Mutations in a minibinder against a DUF3368 domain-containing protein

Target, a DUF3368 domain-containing protein: MPAVSDASPLLLLAKIGKLYLLRELYSEIVIPLQVRDEVVKYKDEASSLITIEIEKGWIKLKDIEISPEINGIGEKLGLHKGERYALSVAMHLDIKEFLADDKLARIAARILNLRAIGCLGIVMKAYETGVITRKDAIDSIQKLVKAGLWVSPEVLAEIFKFLEEH

Starting binder: MLTPRERLEAIVEEMQEVTRAYLPFDEAAKAQDSKAPAIIEARAAGTAAFLRELGELDEQYLLILYRYGPRNQ

Folding the sequences together gives this model.
């Protein structure tokens, strides 16, 4: 299955050396040009790693306009432009998997009947499907939180409980 | 008895309903002259309550999602 991604999952996974999880979980990743532009502005190791994967062709670029429907929900929820472009790509291509770390972007995607997860969901999906071990999943989660990913204590507790019990 | 996926779907349906119910409030507030301070504050409070309710639903969603695993989405 393909997925559409916002900038944050790409940047955070690259930062912790786990961008390859997306290649293992999805047939391709599609991003709008505006998300690519956001990534390259960082001019750091993470942005360089993502650029290499775009050049390899499994992270694909799409140039489209934001639809009026997406602008409408984007205004109600206060979504940034990059998020509106990413949602528009997902709707235009009928891609149901949507990768975003921002709470309001995930909510917007779900309202649009997309399946939205962030980096923690990506790591847990990788664990659940056998791409990574429990030890690797725990390590990745700790690195993501240290890298600045916010998650409520209650959600984090459920994640570690799942890893302990399964 | 609802499956984990059905529970997640029910939360999404509630998010959609909360958003649909907010639209008449937002349209009514926009129809008023927004320059009056009391009107501006009331609109801001309504928007904040809307976003808080969606945030609470997102938290419920994530708790179920991770309790049963993201493959149930």
């Amino acid at each position: 299955m393909p997925a559409v991604s916002d900038a944050s999952p790409l940047l955070l996974l690259a930062k912790i050396g786990k961008l390859y999880l997306l290649r293992e979980l999805y047939s391709e990743i599609v991003i709008p040009l505006q998300v690519r532009d956001e990534v390259v502005k960082y001019k750091d190791e993470a942005s360089s790693l993502i650029t290499i994967e775009i050049e390899k062709g499994w992270i694909k670029l799409k140039d489209i306009e934001i639809s009026p429907e997406i602008n409408g929900i984007g205004e109600k929820l206060g979504l940034h432009k990059g998020e509106r472009y990413a949602l528009s790509v997902a709707m235009h291509l009928d891609i149901k998997e949507f990768l975003a770390d921002d709470k309001l972007a995930r909510i917007a995607a779900r309202i649009l009947n997309l399946r939205a997860i962030g980096c923690l969901g990506i790591v847990m999906k990788a664990y659940e499907t056998g791409v990574i071990t429990r030890k690797d999943a725990i390590d990745s989660i700790q690195k993501l939180v240290k890298a600045g990913l916010w998650v409520s204590p209650e959600v984090l507790a459920e994640i570690f409980k799942f890893l302990e019990e399964h | 008895m609802l499956t984990p996926r059905e529970r997640l779907e029910a939360i999404v349906e509630e998010m959609q309903e909360v958003t649909r119910a907010y639209l008449p409030f937002d349209e009514a507030a926009k129809a008023q002259d927004s320059k009056a301070p009391a009107i501006i504050e009331a609109r801001a409070a309504g928007t904040a309550a809307f976003l808080r309710e969606l945030g609470e639903l997102d938290e419920q969603y994530l708790l179920i999602l991770y309790r049963y695993g993201p493959r149930n989405q």

All structures and binding effects described here were predicted by computation, not measured in experiments.

Variant 1 introduced L54W/E59Q/R67L/R71H into the starting binder, the initial reference. Binder Leu54 had touched target Ile107, Glu59 and Arg71 had hydrogen-bonded to target Ser152 and Glu128, and Arg67 had formed a salt bridge with target Glu158. The predicted effect was strongly negative. No reliable binding mode emerged, leaving the added bulk and the altered polar contacts as possible causes.

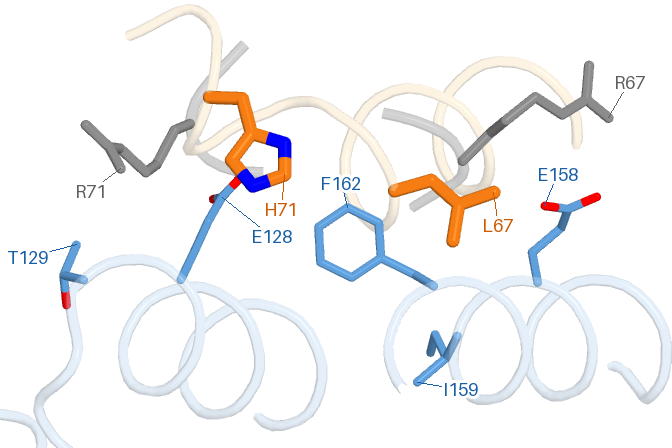
R67L/R71H overlaid on the reference pose, with old side chains gray, new ones orange, and target residues, including Glu128 and Glu158, blue. The close-ups each come from a single predicted structure, whose polar contacts are dashed; the discussion ignores those that don't recur across predictions.

Variant 2 carried Q16R/L51V/Y66F/G69A. Binder Gln16 had hydrogen-bonded to target Ile111 and Asn113, Leu51 had touched target Leu77, and Gly69 had grazed target Glu128 and Phe162. Tyr66 had sat among hydrophobic residues, bonding to the backbone of target Gly121. Predicted binding was greatly reduced. Arg16 kept its predecessor's partners, Val51 met target Leu104, and Phe66 retained the packing without the hydrogen bond. Binder Pro70 and Arg71 lost contacts, suggesting that a loosened C-terminal loop contributed.

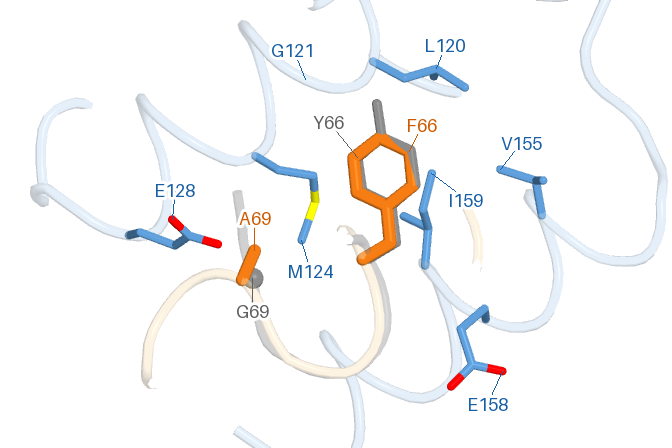
Y66F/G69A near target Gly121, Met124 and Glu128.

In variant 3, M15F/Q16N/L63Y/P70K changed the residues facing target Ile107, Ile111 and Asn113 from the binder's first helix, Glu154 and Val155 from its second, and Met124, Lys125 and Glu128 from its loop. The set was predicted to be severely damaging. The binder could not be placed with confidence; crowding by the new rings or repulsion from target Lys125 may have contributed.

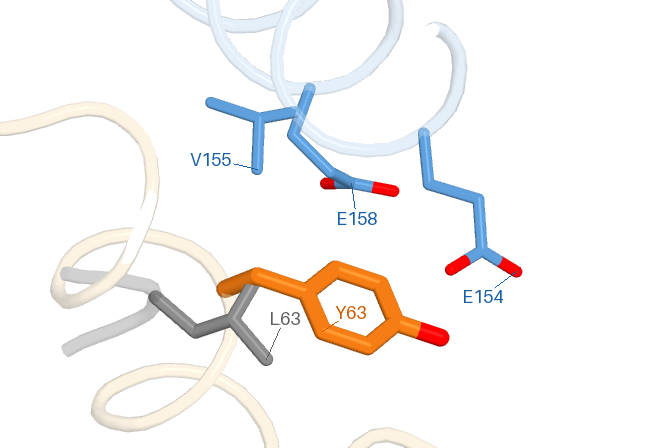
L63Y beside target Glu154, Val155 and Glu158.

Variant 4 combined V12T/L54N/D58F/L63F. Binder Val12, Leu54 and Leu63 had rested against target Arg110, Ile107 and Val155, respectively, while Asp58 had paired with target Arg106 and Arg110. Predicted binding was sharply reduced, with no dependable complex to inspect. Making hydrophobic contacts polar while removing an acid beside two arginines plausibly mismatched this surface.

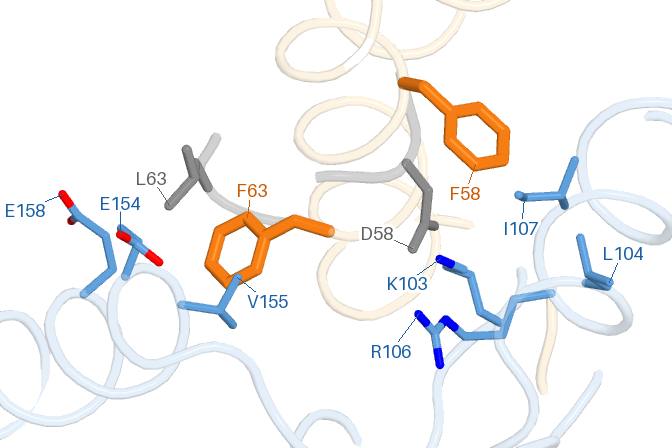
D58F/L63F overlaid on the reference pose near target Arg106, Ile107 and Val155.

Variant 5 made T47R/D58E in the second helix. Binder Thr47 had lacked a steady partner, whereas Asp58 had touched target Lys103 and Ile107 alongside its two salt bridges. The predicted effect was positive, and this became the reference. Glu58 kept those contacts, Arg47 hydrogen-bonded to the backbone of target Lys76, and binder Tyr61 gained a hydrogen bond to target Arg110. The longer acid may have reached the arginines more comfortably, although neither mutation was tested alone.

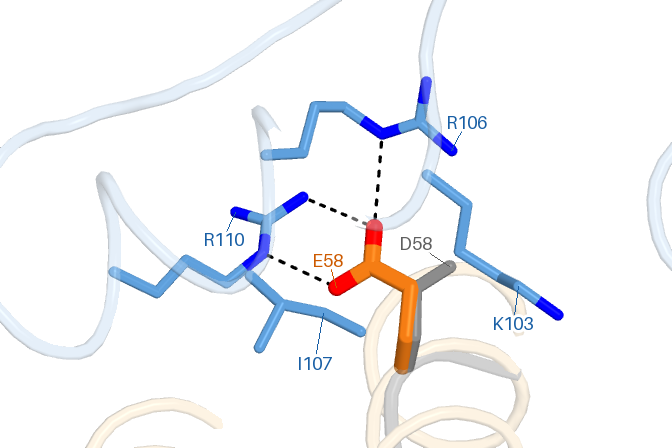
D58E among target Lys103, Arg106, Ile107 and Arg110.

Variant 6 applied V12Y/L23R/R47V/G69N to the new reference. Binder Val12 had touched target Arg110, Leu23 and Arg47 had engaged target Lys76, and Gly69 had made only glancing contact. The combination was predicted to be highly damaging. Its placement was uncertain, but an arginine facing target Lys76 and a bulky ring near target Arg110 were both plausible liabilities.

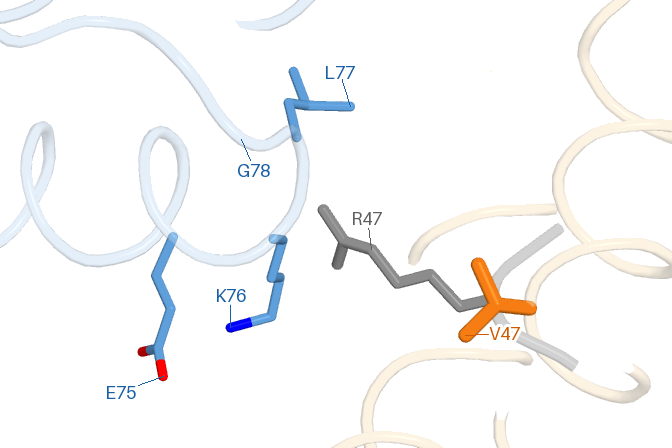
R47V overlaid on the reference pose beside target Glu75, Lys76 and Leu77.

Variant 7 altered the loop with P70V/R71G. Binder Pro70 had lain against target Met124 and Lys125, and Arg71 had hydrogen-bonded to target Glu128. Predicted binding was essentially unchanged, so the reference stayed. Gly71 hardly reached the target, but Val70 preserved the packing and made its own backbone hydrogen bond to target Glu128, perhaps compensating for the missing arginine.

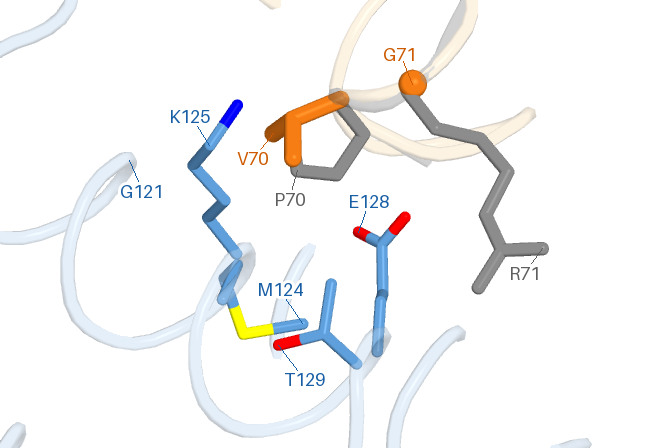
P70V/R71G next to target Met124, Lys125 and Glu128.

Variant 8, R47K/Y61L, replaced the binder arginine bonded to the backbone of target Lys76 and the tyrosine that both leaned on and hydrogen-bonded to target Arg110. A large negative effect was predicted, and the binding geometry was unresolved. Lysine conserved the charge, whereas leucine offered neither a ring nor a hydroxyl, making Y61L the likelier cause on chemical grounds.

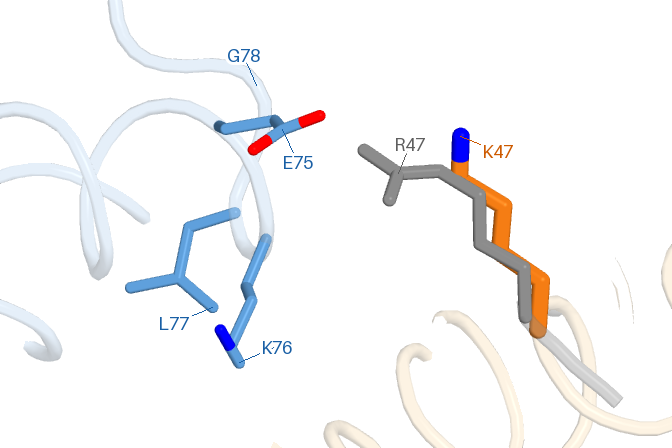
R47K overlaid on the reference pose near target Lys76 and Gly78.

Variant 9, Y61L/L65I, paired the same tyrosine replacement with a change at binder Leu65, which had only brushed target Ile117. Predicted binding was again greatly reduced, without a trustworthy structure. The shared mutation pointed toward leucine being a poor partner for target Arg110, though neither variant isolated it.

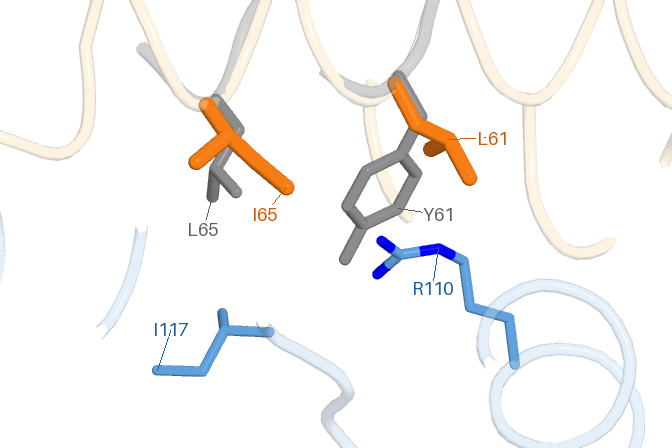
Y61L/L65I overlaid on the reference pose with target Arg110 and Ile117.

Variant 10 carried T19I/L54Y/E59Q/L62K. Binder Thr19 had skimmed target Lys76 and Ile111, Leu54 and Leu62 had contacted target Ile107 and Val155, and Glu59 had bonded to target Ser152. These mutations were predicted to be very damaging. No convincing arrangement was found to explain why. As in variant 1, a large aromatic at binder position 54 accompanied E59Q, and here a charge also faced the nonpolar target Val155.

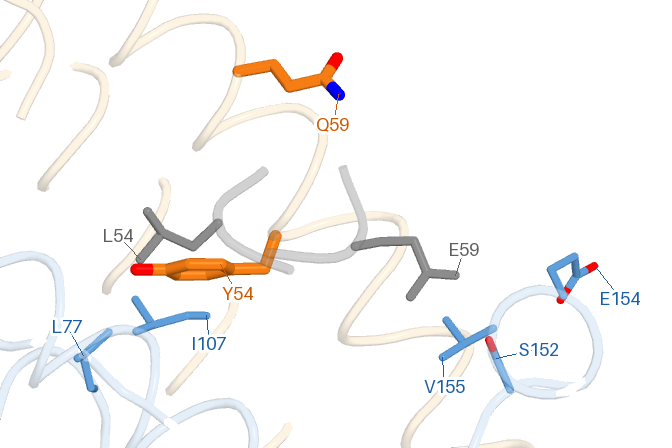
L54Y/E59Q near target Leu77, Ile107, Ser152 and Glu154.

In variant 11, R47E/Y66F changed two binder side chains that had hydrogen-bonded to the target backbone, at Lys76 and Gly121. The pair was predicted to be tolerated, and the reference was retained. Glu47 had no steady partner, while Phe66 still nestled against target Leu120, Gly121, Met124, Val155 and Ile159. Both hydrogen bonds therefore appeared dispensable, suggesting that the loss in variant 2 involved its other mutations.

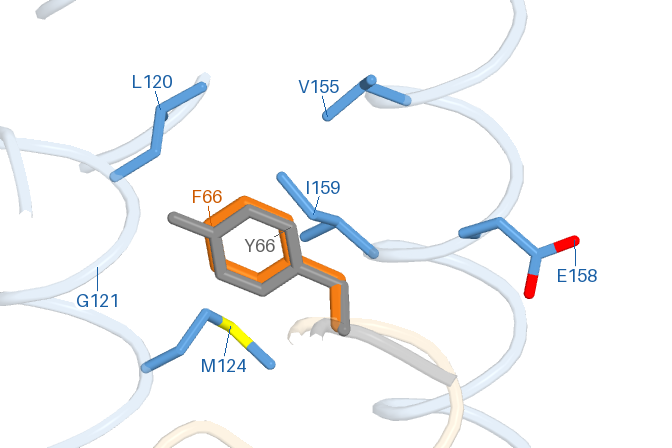
Y66F among target Leu120, Gly121, Met124, Val155 and Ile159.

Variant 12 introduced E58Q/R67G/R71L/Q73D. Binder Glu58 had formed salt bridges with target Arg106 and Arg110, and Arg67 with target Glu158; Arg71 and Gln73 had met target Glu128 and Arg115. The predicted effect was strongly negative, and the new contacts could not be assigned. Removing the charges behind those salt bridges was a plausible cause, possibly compounded by glycine destabilizing the helix.

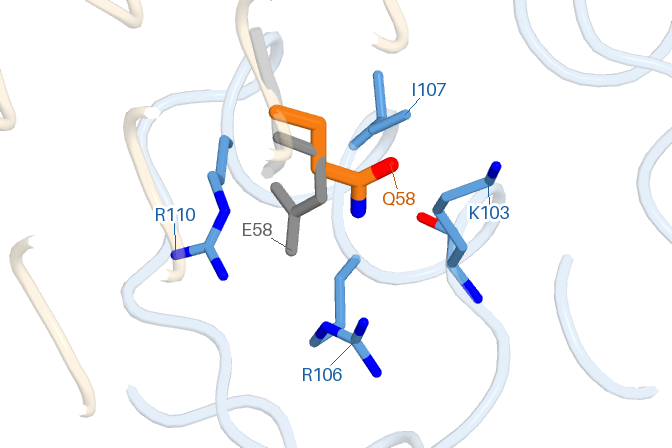
E58Q overlaid on the reference pose beside target Arg106 and Arg110.

Variant 13 combined E14R/F50W/L62Q/P70V. Binder Glu14 had made no lasting contact, Phe50 had touched target Lys76 and Leu77, Leu62 had met target Val155, and Pro70 had adjoined target Met124 and Lys125. Predicted binding was improved, and all four mutations entered the reference. Trp50 additionally reached target Ile73, while binder Asp26 and Glu27 gained salt bridges with target Lys76. Arg14 remained without a target partner, Gln62 kept its contact, and Val70 added a backbone hydrogen bond to target Glu128.

Against these gains, binder Arg43 approached the like-charged target Lys76, Lys30 lost a salt bridge to target Glu75, and Arg71 lost some contact with target Glu128. Since P70V had been part of a neutral pair, fuller packing around the tryptophan was an attractive but unproven explanation.

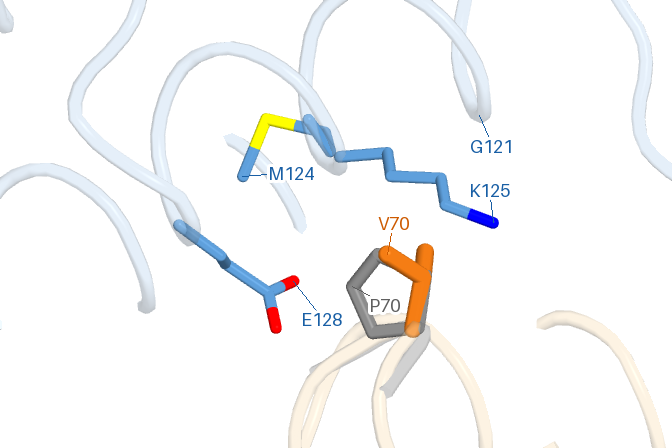
P70V beside target Met124, Lys125 and Glu128.

Variant 14 made R5K/K35E/A38E/W50L. Of the replaced binder residues, only Trp50 had steadily engaged the target, at Ile73, Lys76 and Leu77. The predicted effect was negative. Leu50 scarcely reached target Lys76, and binder Glu27 lost its salt bridge, although Thr19 and Leu51 gained contacts. This supported a role for a large ring at position 50, without excluding effects from the other mutations.

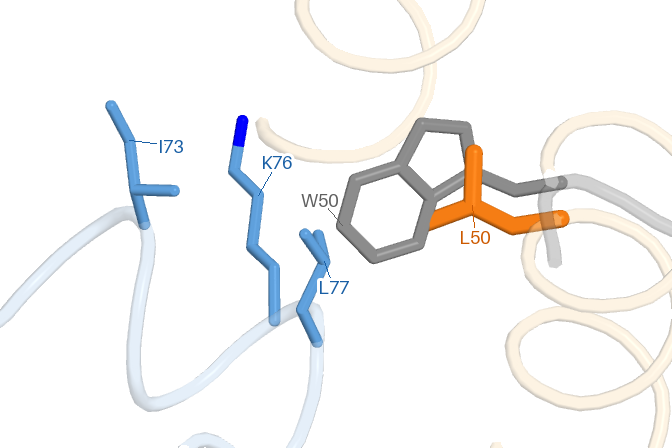
W50L facing target Ile73, Lys76 and Leu77.

Variant 15, Y61E/G69W, replaced the binder tyrosine against target Arg110 and the loop glycine near target Glu128 and Phe162. Predicted binding was reduced. Trp69 spread across target Gly121, Met124, Lys125, Glu128 and Phe162, and Glu61 formed a salt bridge with target Arg110. However, binder Glu58 lost its bridge to that arginine, and Glu59 and Gln62 lost their contacts with target Ser152 and Val155. The new interactions may have displaced more useful ones.

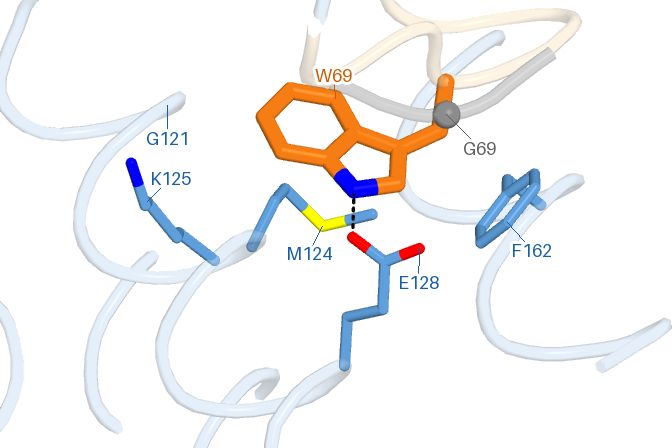
G69W near target Met124, Lys125, Glu128 and Phe162.

Variant 16 carried L51M/R67H. Binder Leu51 had lightly touched target Leu77 and Leu104, and Arg67 had paired with target Glu158. The predicted effect was about neutral, leaving the reference in place. Met51 settled against both leucines, and His67 replaced the salt bridge with a hydrogen bond. A polar partner may have sufficed for target Glu158, or the added packing may have offset a loss.

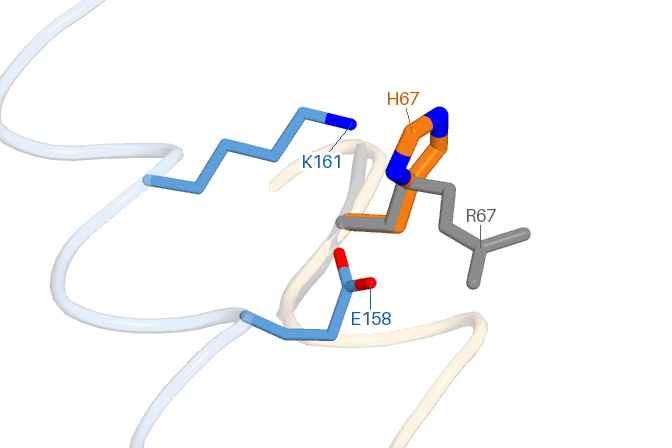
R67H with target Glu158 and Lys161.

Variant 17, L54I/E58I, changed two binder neighbors of target Ile107, the second also paired with target Arg106 and Arg110. It was predicted to be severely damaging and gave no credible bound structure. Isoleucine could not form those salt bridges, and two beta-branched residues may have strained the helix. Every variant that removed the acid at position 58 fared similarly, though always alongside other mutations.

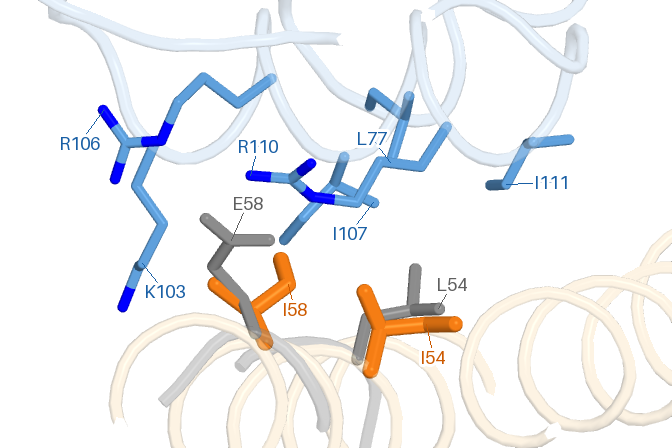
L54I/E58I overlaid on the reference pose near target Arg106, Ile107 and Arg110.

Variant 18 introduced L23M/L63Q. Binder Leu23 had contacted target Ile73 and Lys76, and Leu63 had touched target Glu154 and Val155. Predicted binding was about unchanged, and neither mutation was kept. Met23 held the same partners, while Gln63 lay against target Glu154 and Glu158, suggesting that both sites could accommodate a flexible side chain of similar size.

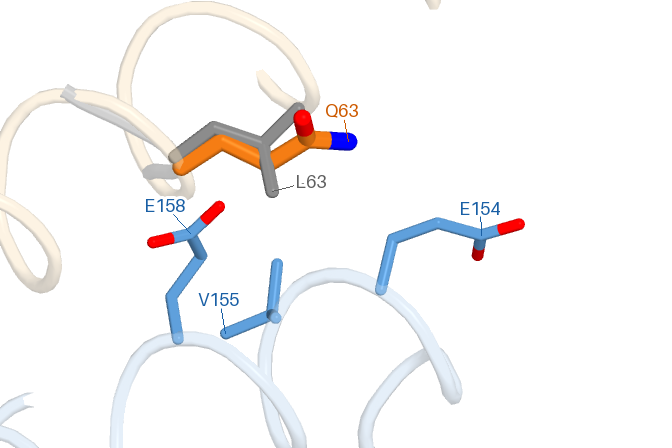
L63Q alongside target Glu154, Val155 and Glu158.

The best design overall was variant 13, which carried E14R/T47R/F50W/D58E/L62Q/P70V relative to the start and had improved predicted binding and a confidently modelled interface.

Final binder: MLTPRERLEAIVERMQEVTRAYLPFDEAAKAQDSKAPAIIEARAAGRAAWLRELGELEEQYQLILYRYGVRNQ

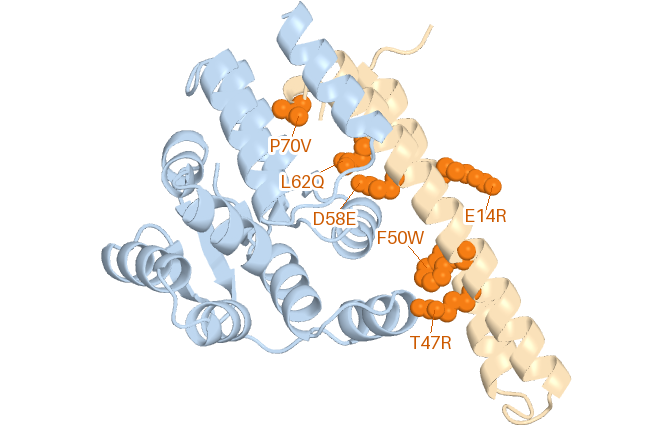
The final complex, with the target pale blue, the binder pale orange and side chains that differ from the start as orange spheres.

Taken together, the predictions favored an acid at binder position 58, glutamate in the best design, facing target Arg106 and Arg110. Around it they favored Tyr61 against target Arg110 and moderately sized hydrophobic residues, Val12, Met15 and Leu54, over target Ile107 and Arg110. At target Ile73, Lys76 and Leu77, the preferred arrangement was a large aromatic at binder position 50, with Asp26 and Glu27 complementing the lysine. The target's hydrophobic patch around Leu120, Met124 and Ile159 accepted tyrosine or phenylalanine at binder position 66. Nearby, the favored designs kept a polar partner for target Glu158 at position 67 and a loop backbone hydrogen bond to target Glu128.

The predictions disfavored combinations that removed the acid at binder position 58, replaced Leu54 or Tyr61, or shrank Trp50 to leucine, and added contacts did not help when established ones were lost. Binder positions 23, 47, 51, 63 and 71 accepted some substitutions. Because every variant carried several mutations, these preferences remained inferences about individual positions.